# Nanobody substitutions against a Cupriavidus EnvC family protein

The nanobody covered a surface formed by several β-strands and neighbouring loops of a murein hydrolase activator EnvC family protein from an unclassified Cupriavidus. Aliphatic and aromatic side chains lay along the strands, with charged residues around them.

Target sequence, possibly a single domain: SASRPPASSIRLQWPADGRVTAGFSPPASKGLSIAVPANGTVRAAAAGRAIHVGNLRGYGMLVIVKHSDDWLTVYGNLDQPLVTEGAQVSAGQDVGRMGASPSELHFEVRGNGKPVDPAAYLPSRG

Starting nanobody: EVQLQASGGGLVQPGGSLRLSCAASGITIETYSMSWYRQAPGKQREVVATIDILGSAKYQDSVEGRFTISRDMAKNTVYLQMNSLKPEDTAVYFCNAERPTNPSLQYWGQGTQVTVSS

A model of the two together, with the target as the first chain:
């Protein structure tokens, strides 16, 4: 098995395939907006545990996956979660579904509790 | 076993400052809405400040601009920095952890006394 990455770093995969429609620009945007087709699913960017599944004021329906003591990811603007709170999730596992109309996933990466630019931790899109 | 250990209270002159700490064990504060409450003698307990699981803070009007709630995830600790203290801030201060998706799942710390008196 691969060694654990350094505590200050994480490698993520894209949670959805669509175009980035808005970038990281705090305080206005603490993550990315990523286009998702109607009824499309979104995927865990890395393995971890779903530590929050439900509504949060200002974010709507969201899933939060904790990857380590230092890292978590946020999957917001969901219509429906596809995991339960406390569940282990694998990288690439569906964690949520978007609604009946095309919409945008709100995706955040949090390092040591602070929002960071997800583009720094995601692979290049070619 | 979940414990919230509040400390940092004391006697201070009007205009002074104190920093309260709430060290948590048995939970990770990252997944809880963390709040400071206070209760003056003969009064009902009231919320003073809250910080949600994503770091957004809200304050009671009477303390906004004077008090700051913050978290240190590495120490699993929540703080309340109290500046420009007034006699009406005198109370026992309690920390609280509440699950955002299940408000009935809450934990309370023991209180720490803050007394503002000349």
């Amino acid at each position: 098995s691969a060694s654990r990455p350094p505590a200050s770093s994480i490698r993520l995969q894209w949670p959805a395939d669509g175009r980035v429609t808005a970038g990281f620009s705090p305080p206005a945007s603490k993550g990315l907006s990523i286009a998702v087709p109607a009824n499309g699913t979104v995927r865990a960017a890395a393995a971890g545990r779903a530590i929050h599944v439900g509504n949060l004021r200002g974010y709507g329906m969201l899933v939060i996956v904790k990857h380590s003591d230092d890292w978590l990811t946020v999957y917001g603007n969901l219509d429906q979660p596809l995991v339960t709170e406390g569940a282990q999730v694998s990288a690439g596992q569906d964690v949520g579904r978007m609604g009946a109309s095309p919409s945008e996933l709100h995706f955040e990466v949090r390092g040591n509790g602070k929002p960071v630019d997800p583009a720094a931790y995601l692979p290049s899109r070619g | 076993e979940v414990q919230l250990q509040a400390s940092g209270g004391g006697l201070v002159q009007p205009g002074g400052s104190l920093r309260l700490s709430c060290a948590a064990s048995g939970i990770t504060i990252e997944t809880y809405s963390m709040s400071w409450y206070r209760q003056a003698p003969g009064k009902q307990r009231e919320v003073v400040a809250t910080i949600d699981i994503l770091g957004s803070a809200k304050y009671q009007d009477s303390v906004e601009g004077r008090f700051t709630i913050s978290r240190d995830m590495a120490k699993n600790t929540v703080y309340l920095q109290m500046n420009s203290l007034k006699p009406e801030d005198t109370a026992v201060y309690f920390c609280n952890a509440e699950r955002p998706t299940n408000p009935s799942l809450q934990y309370w710390g023991q209180g720490t006394q803050v007394t503002v008196s000349s």

All structures and binding outcomes here were computed predictions, not measurements. Numbering runs sequentially along each chain and follows no antibody scheme. Each mutant was made from the current lead, the best design up to that point, and compared with it. Substitutions were kept only when a mutant became the lead.

## 1. Positions 53 and 100

The first mutant had valine in place of Ile53 and valine in place of Pro100. In the binder's CDR2, Ile53 had rested against the target's His52, Leu56 and Ile64, while Pro100 in CDR3 touched the same histidine.

Introducing the two valines was predicted to lower binding. No reliable pose emerged. A shorter side chain at 53 or a less rigid CDR3 could each have loosened the fit around the histidine.

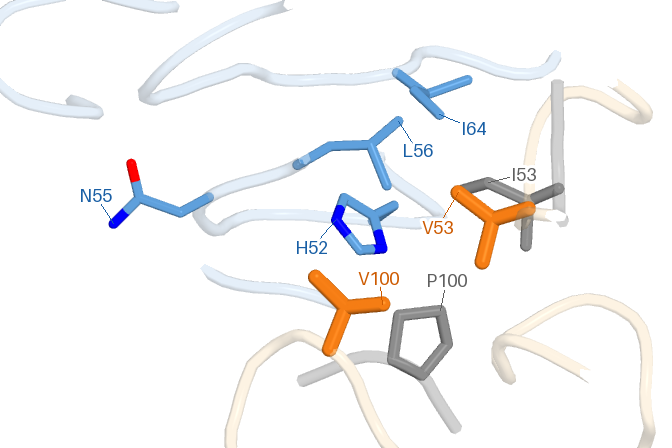
Valine in place of both Ile53 and Pro100 near the target's His52, Leu56 and Ile64, with old side chains gray, new ones orange and target residues blue. Throughout, dashed lines are the polar contacts of just the one model drawn; a bond that most other predictions lack is treated as absent in the text.

## 2. Positions 54 and 56

CDR2 received glycine in place of Leu54 and methionine in place of Ser56. Leu54 had nestled among the target's Leu56, Tyr59, Ile64 and Arg110, with a backbone hydrogen bond to that arginine. Ser56 had only grazed the target's Lys30.

Swapping these in gave a far weaker predicted binder, which could not be placed with confidence. Losing the leucine's hydrophobic packing seemed the likelier cause, although the methionine may have contributed.

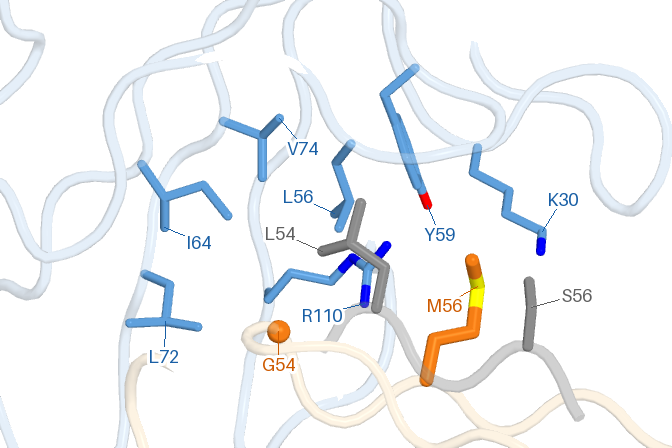
Glycine in place of Leu54 and methionine in place of Ser56, with the target's Lys30, Leu56, Tyr59, Ile64 and Arg110.

## 3. Position 101

This mutant carried leucine in place of Thr101, a CDR3 residue that had hydrogen-bonded to the target's Glu85.

Predicted affinity declined steeply from the current lead, and the binding pose became uncertain. Leucine has no hydroxyl to offer a carboxylate, and its nonpolar bulk probably suited this polar spot poorly.

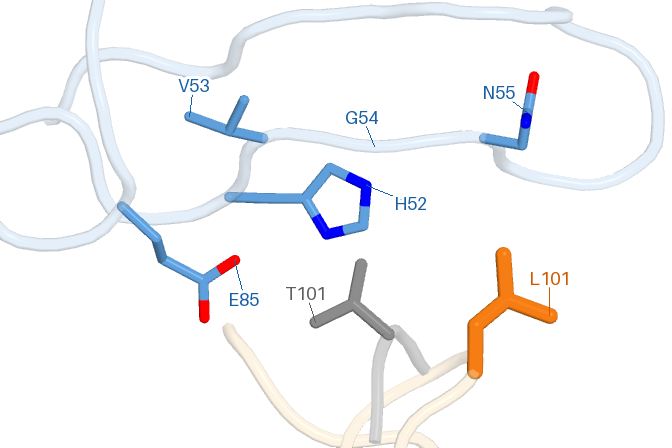
Leucine in place of Thr101, laid onto the earlier design's pose, near the target's His52, Gly54 and Glu85.

## 4. Position 101

The next substitution was serine in place of Thr101, the binder's hydrogen-bond partner for the target's Glu85.

Introducing serine was predicted to raise binding, and this mutant became the current lead. Ser101 kept the bond to Glu85. Read alongside the leucine result, this suggested that the site favored a hydroxyl with little bulk around it.

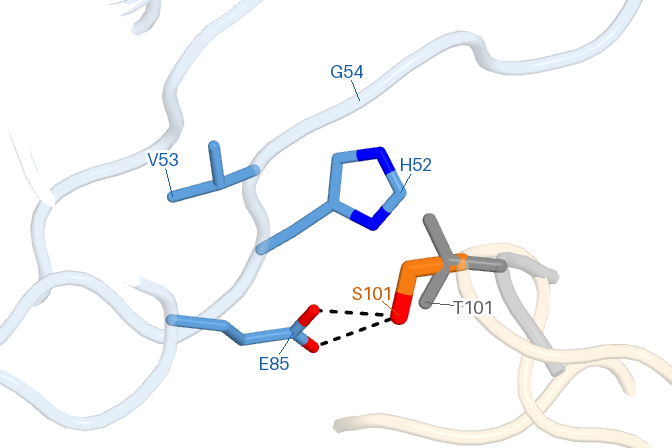
Serine in place of Thr101, with the target's His52, Gly54 and Glu85.

## 5. Positions 52 and 99

Here the binder had glutamate in place of Asp52 and asparagine in place of Arg99. Asp52 in CDR2 had brushed the target's Tyr59, and Arg99 in CDR3 had formed a salt bridge with the target's Glu85.

Swapping in this pair left a much weaker binder in the prediction. Neither new residue held a steady contact, and the binder's Ser101 lost its bond to Glu85, although Leu54 reached the target's Val74. Losing the hold on Glu85 was a plausible cause, but the change at 52 could also have mattered.

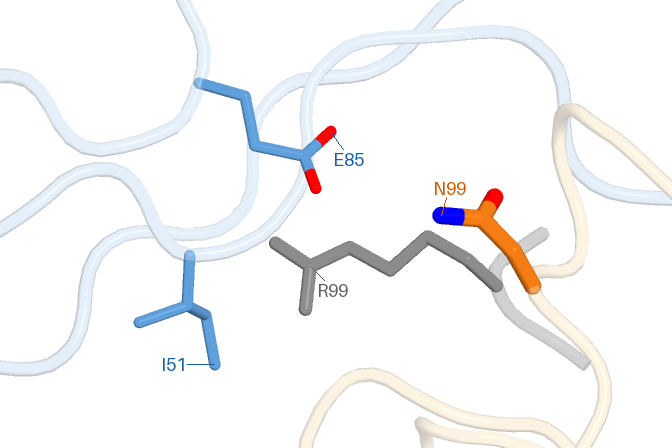
Asparagine in place of Arg99, with the target's Ile51 and Glu85.

## 6. Position 31

CDR1 received serine in place of Thr31, which had leaned on the target's Ile51.

Computed affinity fell below that of the current lead. Ser31 hydrogen-bonded to the backbone of Ile51 but no longer packed against that residue. The new bond apparently did not repay the loss of threonine's methyl group.

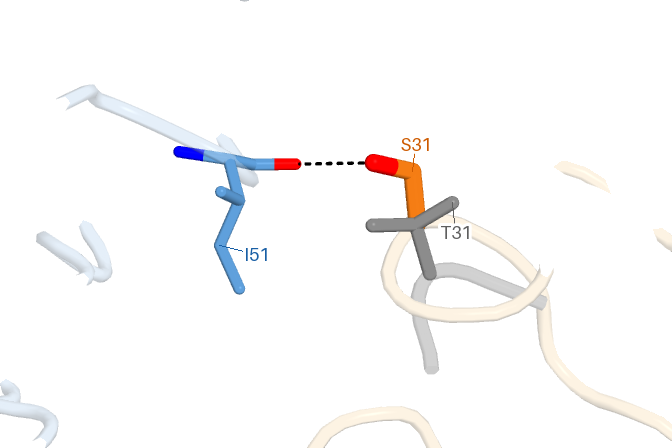
Serine in place of Thr31 beside the target's Ile51.

## 7. Positions 31 and 54

This mutant combined proline in place of Thr31 with valine in place of Leu54. The threonine had touched the target's Ile51, and the leucine had sat against the target's Leu56, Tyr59, Ile64 and Arg110.

Introducing both was predicted to lower binding sharply, and no dependable pose was found. Proline may have distorted CDR1, or valine may have been too short for the hydrophobic patch.

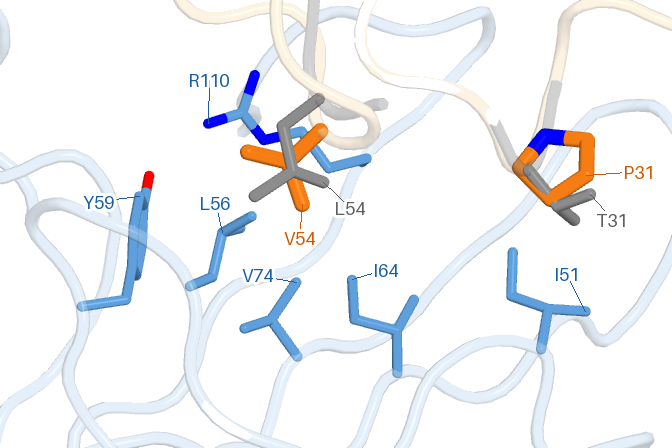
Proline in place of Thr31 and valine in place of Leu54, with the target's Ile51, Leu56, Tyr59, Ile64 and Arg110.

## 8. Positions 30 and 99

The substitutions were phenylalanine in place of Glu30 and histidine in place of Arg99. Glu30 in CDR1 had lain against the target's Lys66 in a salt bridge, while Arg99 paired with the target's Glu85.

Swapping them in produced a far weaker predicted binder with no settled pose. Phenylalanine is uncharged and histidine mostly so at neutral pH, so both salt bridges were probably lost. Their separate costs remained unknown.

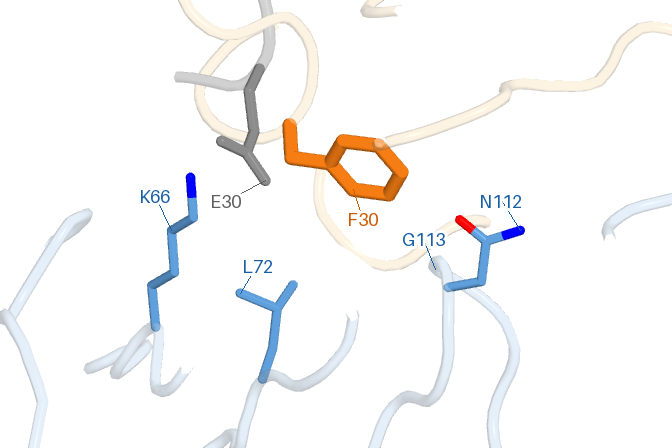
Phenylalanine in place of Glu30, with the target's Lys66, Leu72, Asn112 and Gly113.

## 9. Position 52

This mutant had tyrosine in place of Asp52, which had made only glancing contact with the target's Tyr59.

Modelled affinity dropped far below the current lead's. The new tyrosine found no steady partner, and the contacts did not explain so large a loss. Aspartate may have helped shape CDR2, which would also fit the earlier mutant with glutamate here.

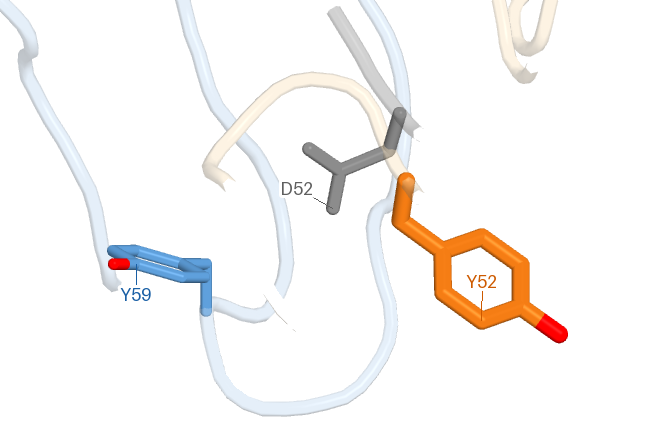
Tyrosine in place of Asp52 near the target's Tyr59.

## 10. Positions 58 and 99

The binder received arginine in place of Lys58 and lysine in place of Arg99. Lys58 in CDR2 had sat near the target's Arg57, a like charge, and Arg99 had bridged to the target's Glu85.

Introducing the pair was predicted to raise binding, and both were carried into the new lead. Lys99 preserved the salt bridge, Arg58 packed against Arg57, and the binder's Leu54 gained contact with the target's Val74. Arginines can stack their flat guanidinium groups despite sharing a charge, which may have helped, but neither substitution was tested alone.

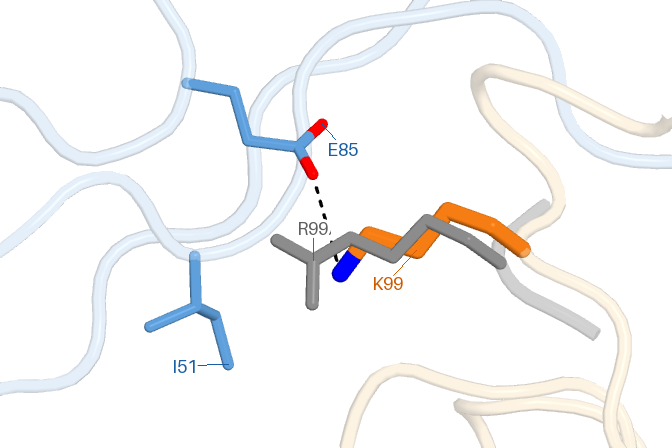
Lysine in place of Arg99, with the target's Ile51 and Glu85.

## 11. Positions 53 and 99

Next came lysine in place of Ile53 and proline in place of Lys99. The isoleucine had packed against the target's His52, Leu56 and Ile64, and Lys99 had paired with the target's Glu85.

Swapping these in left a far weaker predicted binder whose placement was unreliable. Either a charge on a hydrophobic surface or a proline unable to form the salt bridge could have accounted for it.

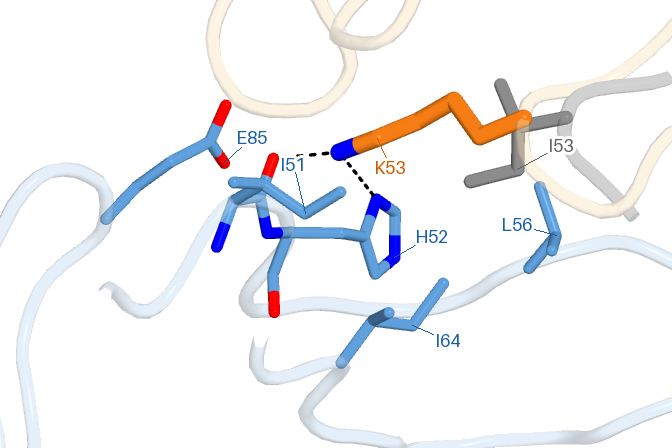
Lysine in place of Ile53, with the target's His52, Leu56 and Ile64.

## 12. Positions 57 and 98

This mutant had proline in place of Ala57 in CDR2 and isoleucine in place of Glu98 in CDR3. Neither original residue had touched the target consistently.

Predicted affinity improved on the current lead, and both substitutions were kept. The new residues made no steady contact either, so the contacts offered no explanation. Proline may have stiffened CDR2, or removing a negative charge may have helped CDR3 approach the target's Glu85.

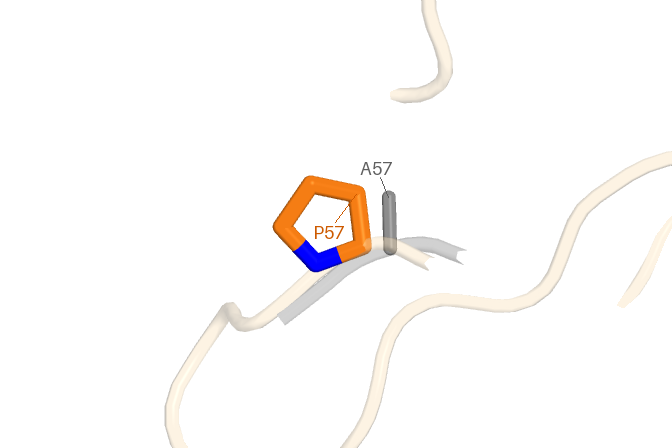
Proline in place of Ala57, with no target residue close enough to be drawn.

## 13. Position 54

The sole substitution was isoleucine in place of Leu54. In the current lead, this leucine lay against the target's Leu56, Tyr59, Ile64 and Val74, with its backbone bonded to the target's Arg110.

Introducing isoleucine was predicted to lower binding greatly. Yet Ile54 kept all those contacts and also packed against Arg110. The contacts alone did not account for the loss, but branching closer to the backbone may have strained the loop or spoiled the fit.

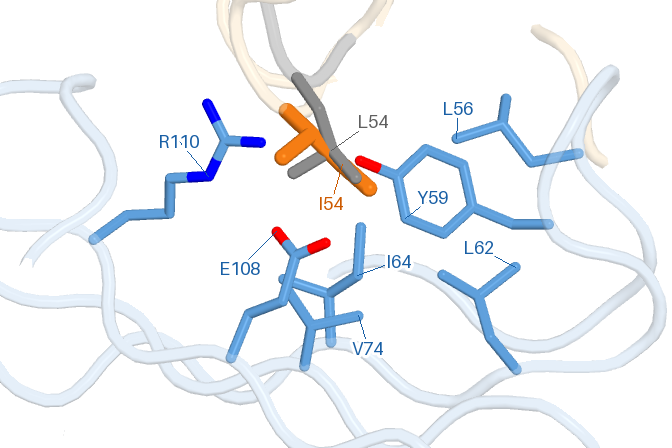
Isoleucine in place of Leu54 among the target's Leu56, Tyr59, Ile64, Val74 and Arg110.

## 14. Position 31

This mutant carried valine in place of Thr31, the binder residue resting on the target's Ile51.

Swapping in valine left an about equally good predicted binder, so the lead kept threonine. Val31 still packed against Ile51. Since valine shares threonine's branched shape and serine had fared worse, shape appeared to matter more than the hydroxyl.

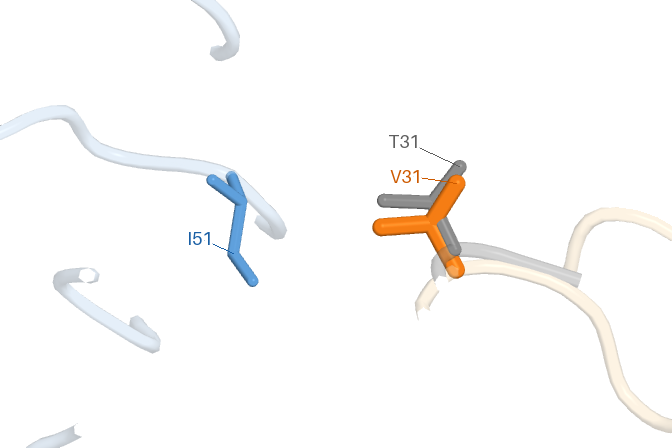
Valine in place of Thr31 beside the target's Ile51.

## 15. Positions 31 and 33

Valine in place of Thr31 was paired with alanine in place of Ser33. Thr31 had touched the target's Ile51, whereas Ser33, also in CDR1, had no regular partner.

Computed affinity showed no real departure from the current lead, and neither change was kept. Val31 again met Ile51 and Ala33 made no steady contact, suggesting that the hydroxyl at 33 was dispensable.

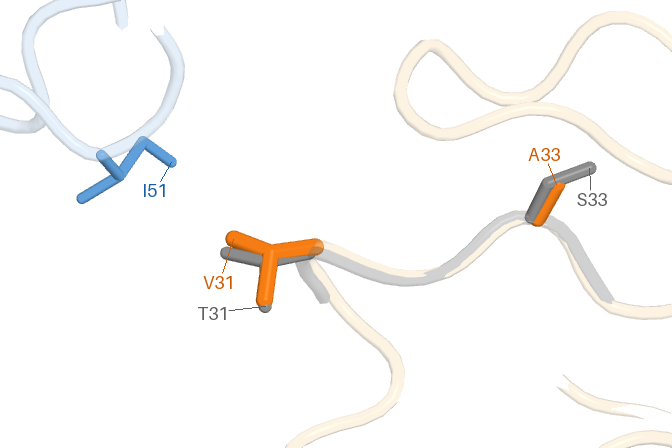
Valine in place of Thr31 and alanine in place of Ser33, with the target's Ile51.

## 16. Positions 53 and 54

CDR2 received alanine in place of Ile53 and phenylalanine in place of Leu54. Together the original residues had covered the target's His52, Leu56, Tyr59, Ile64 and Val74.

Introducing these was predicted to lower binding severely. Ala53 traded its packing for a backbone hydrogen bond to His52, while Phe54 stayed on the patch but lost the backbone bond to the target's Arg110. The binder's Glu30, Thr31 and Ser101 picked up the target's Arg49, Glu85 and Gly54 respectively. Its Arg58 left the target's Arg57, and Ser101 lost its bond to Glu85. The reshaped CDR2 seemed to have shifted the whole binder into a poorer fit.

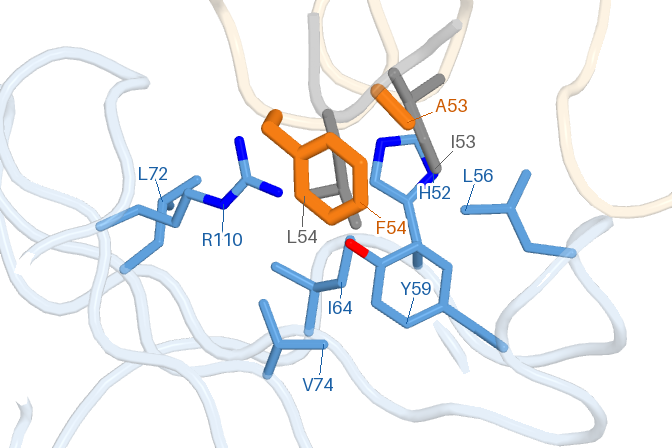
Alanine in place of Ile53 and phenylalanine in place of Leu54, with the target's His52, Leu56, Tyr59, Ile64, Val74 and Arg110.

## 17. Positions 32 and 98

This mutant had phenylalanine in place of Tyr32 in CDR1 and arginine in place of Ile98 in CDR3. Neither position had been in steady contact with the target.

Swapping in the pair gave about as good a predicted binder, and the lead stood. Neither new side chain engaged the target. Tolerance of arginine hinted that the earlier gain had not required isoleucine specifically at 98.

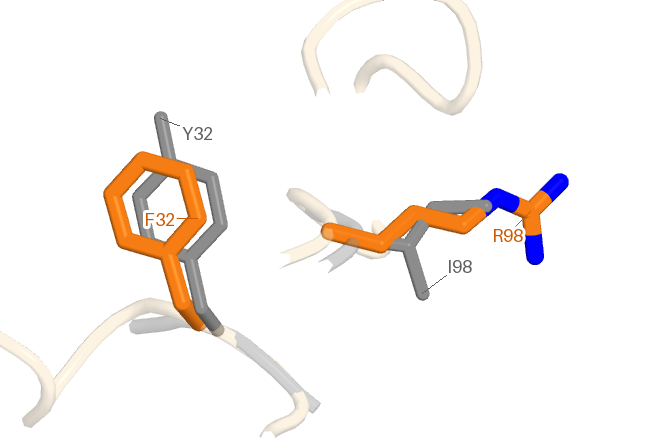
Phenylalanine in place of Tyr32 and arginine in place of Ile98, with no target residue near enough to be drawn.

## 18. Positions 56 and 58

The substitutions were valine in place of Ser56 and leucine in place of Arg58. In the current lead, Ser56 hydrogen-bonded to the target's Lys30, and Arg58 lay against the target's Arg57.

Predicted affinity declined from the current lead. Val56 only skimmed the target's Lys30 and Tyr59, and Leu58 scarcely reached Arg57. The lost hydrogen bond, the lost packing or both probably outweighed any relief from charge repulsion.

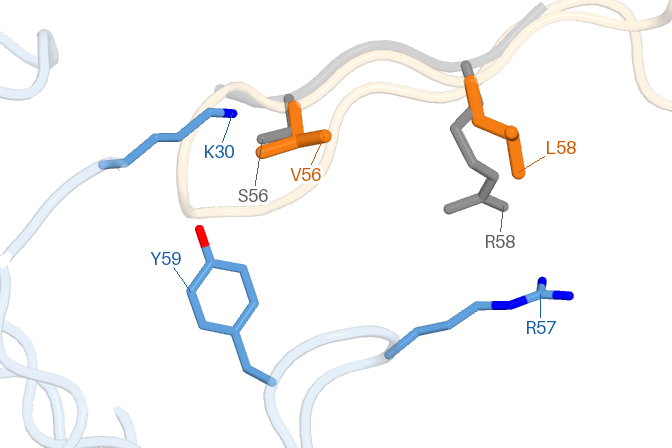
Valine in place of Ser56 and leucine in place of Arg58, with the target's Lys30, Arg57 and Tyr59.

## The resulting design and what the target favored

The best design was mutant 12, which differed from the start by Pro57, Arg58, Ile98, Lys99 and Ser101. Its interface was modelled with confidence, and it was predicted to bind far better than the starting nanobody.

Final sequence: EVQLQASGGGLVQPGGSLRLSCAASGITIETYSMSWYRQAPGKQREVVATIDILGSPRYQDSVEGRFTISRDMAKNTVYLQMNSLKPEDTAVYFCNAIKPSNPSLQYWGQGTQVTVSS

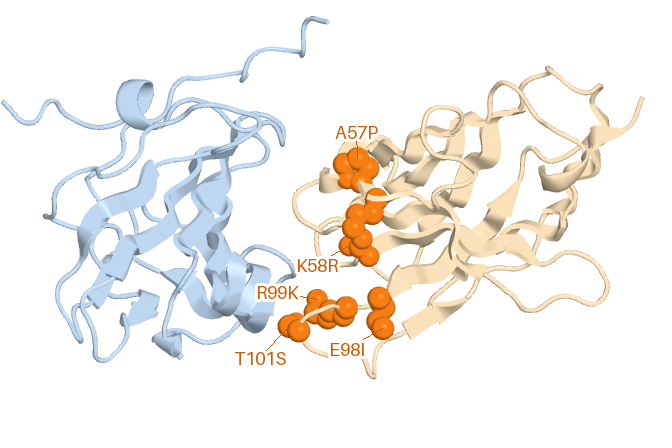
The whole final complex, with the target pale blue, the binder pale orange and side chains that differ from the start as orange spheres.

The predictions favored a hydrophobic centre, with the binder's Ile53 against the target's His52, Leu56 and Ile64, and its Leu54 against the target's Leu56, Tyr59, Ile64 and Val74, backbone bonded to Arg110. Every mutant altering either position fared worse, although only isoleucine at 54 was tested alone. Beside them, binder position 31 suited threonine or valine against the target's Ile51, and Pro100 lay against the target's His52.

Around that centre, the predictions favored matched polar partners. The target's Glu85 called for a positive side chain at binder position 99 and a small hydroxyl at 101, preferably serine. The best design also set Glu30 against the target's Lys66, Ser56 against its Lys30 and Arg58 against its Arg57, though those positions were only varied alongside others.

The changes to avoid, on these predictions, were reshaping the binder's Ile53 and Leu54, trimming position 31 to serine, removing the salt-bridge charges, putting nonpolar bulk at 101, and enlarging Asp52, which mattered despite making little contact.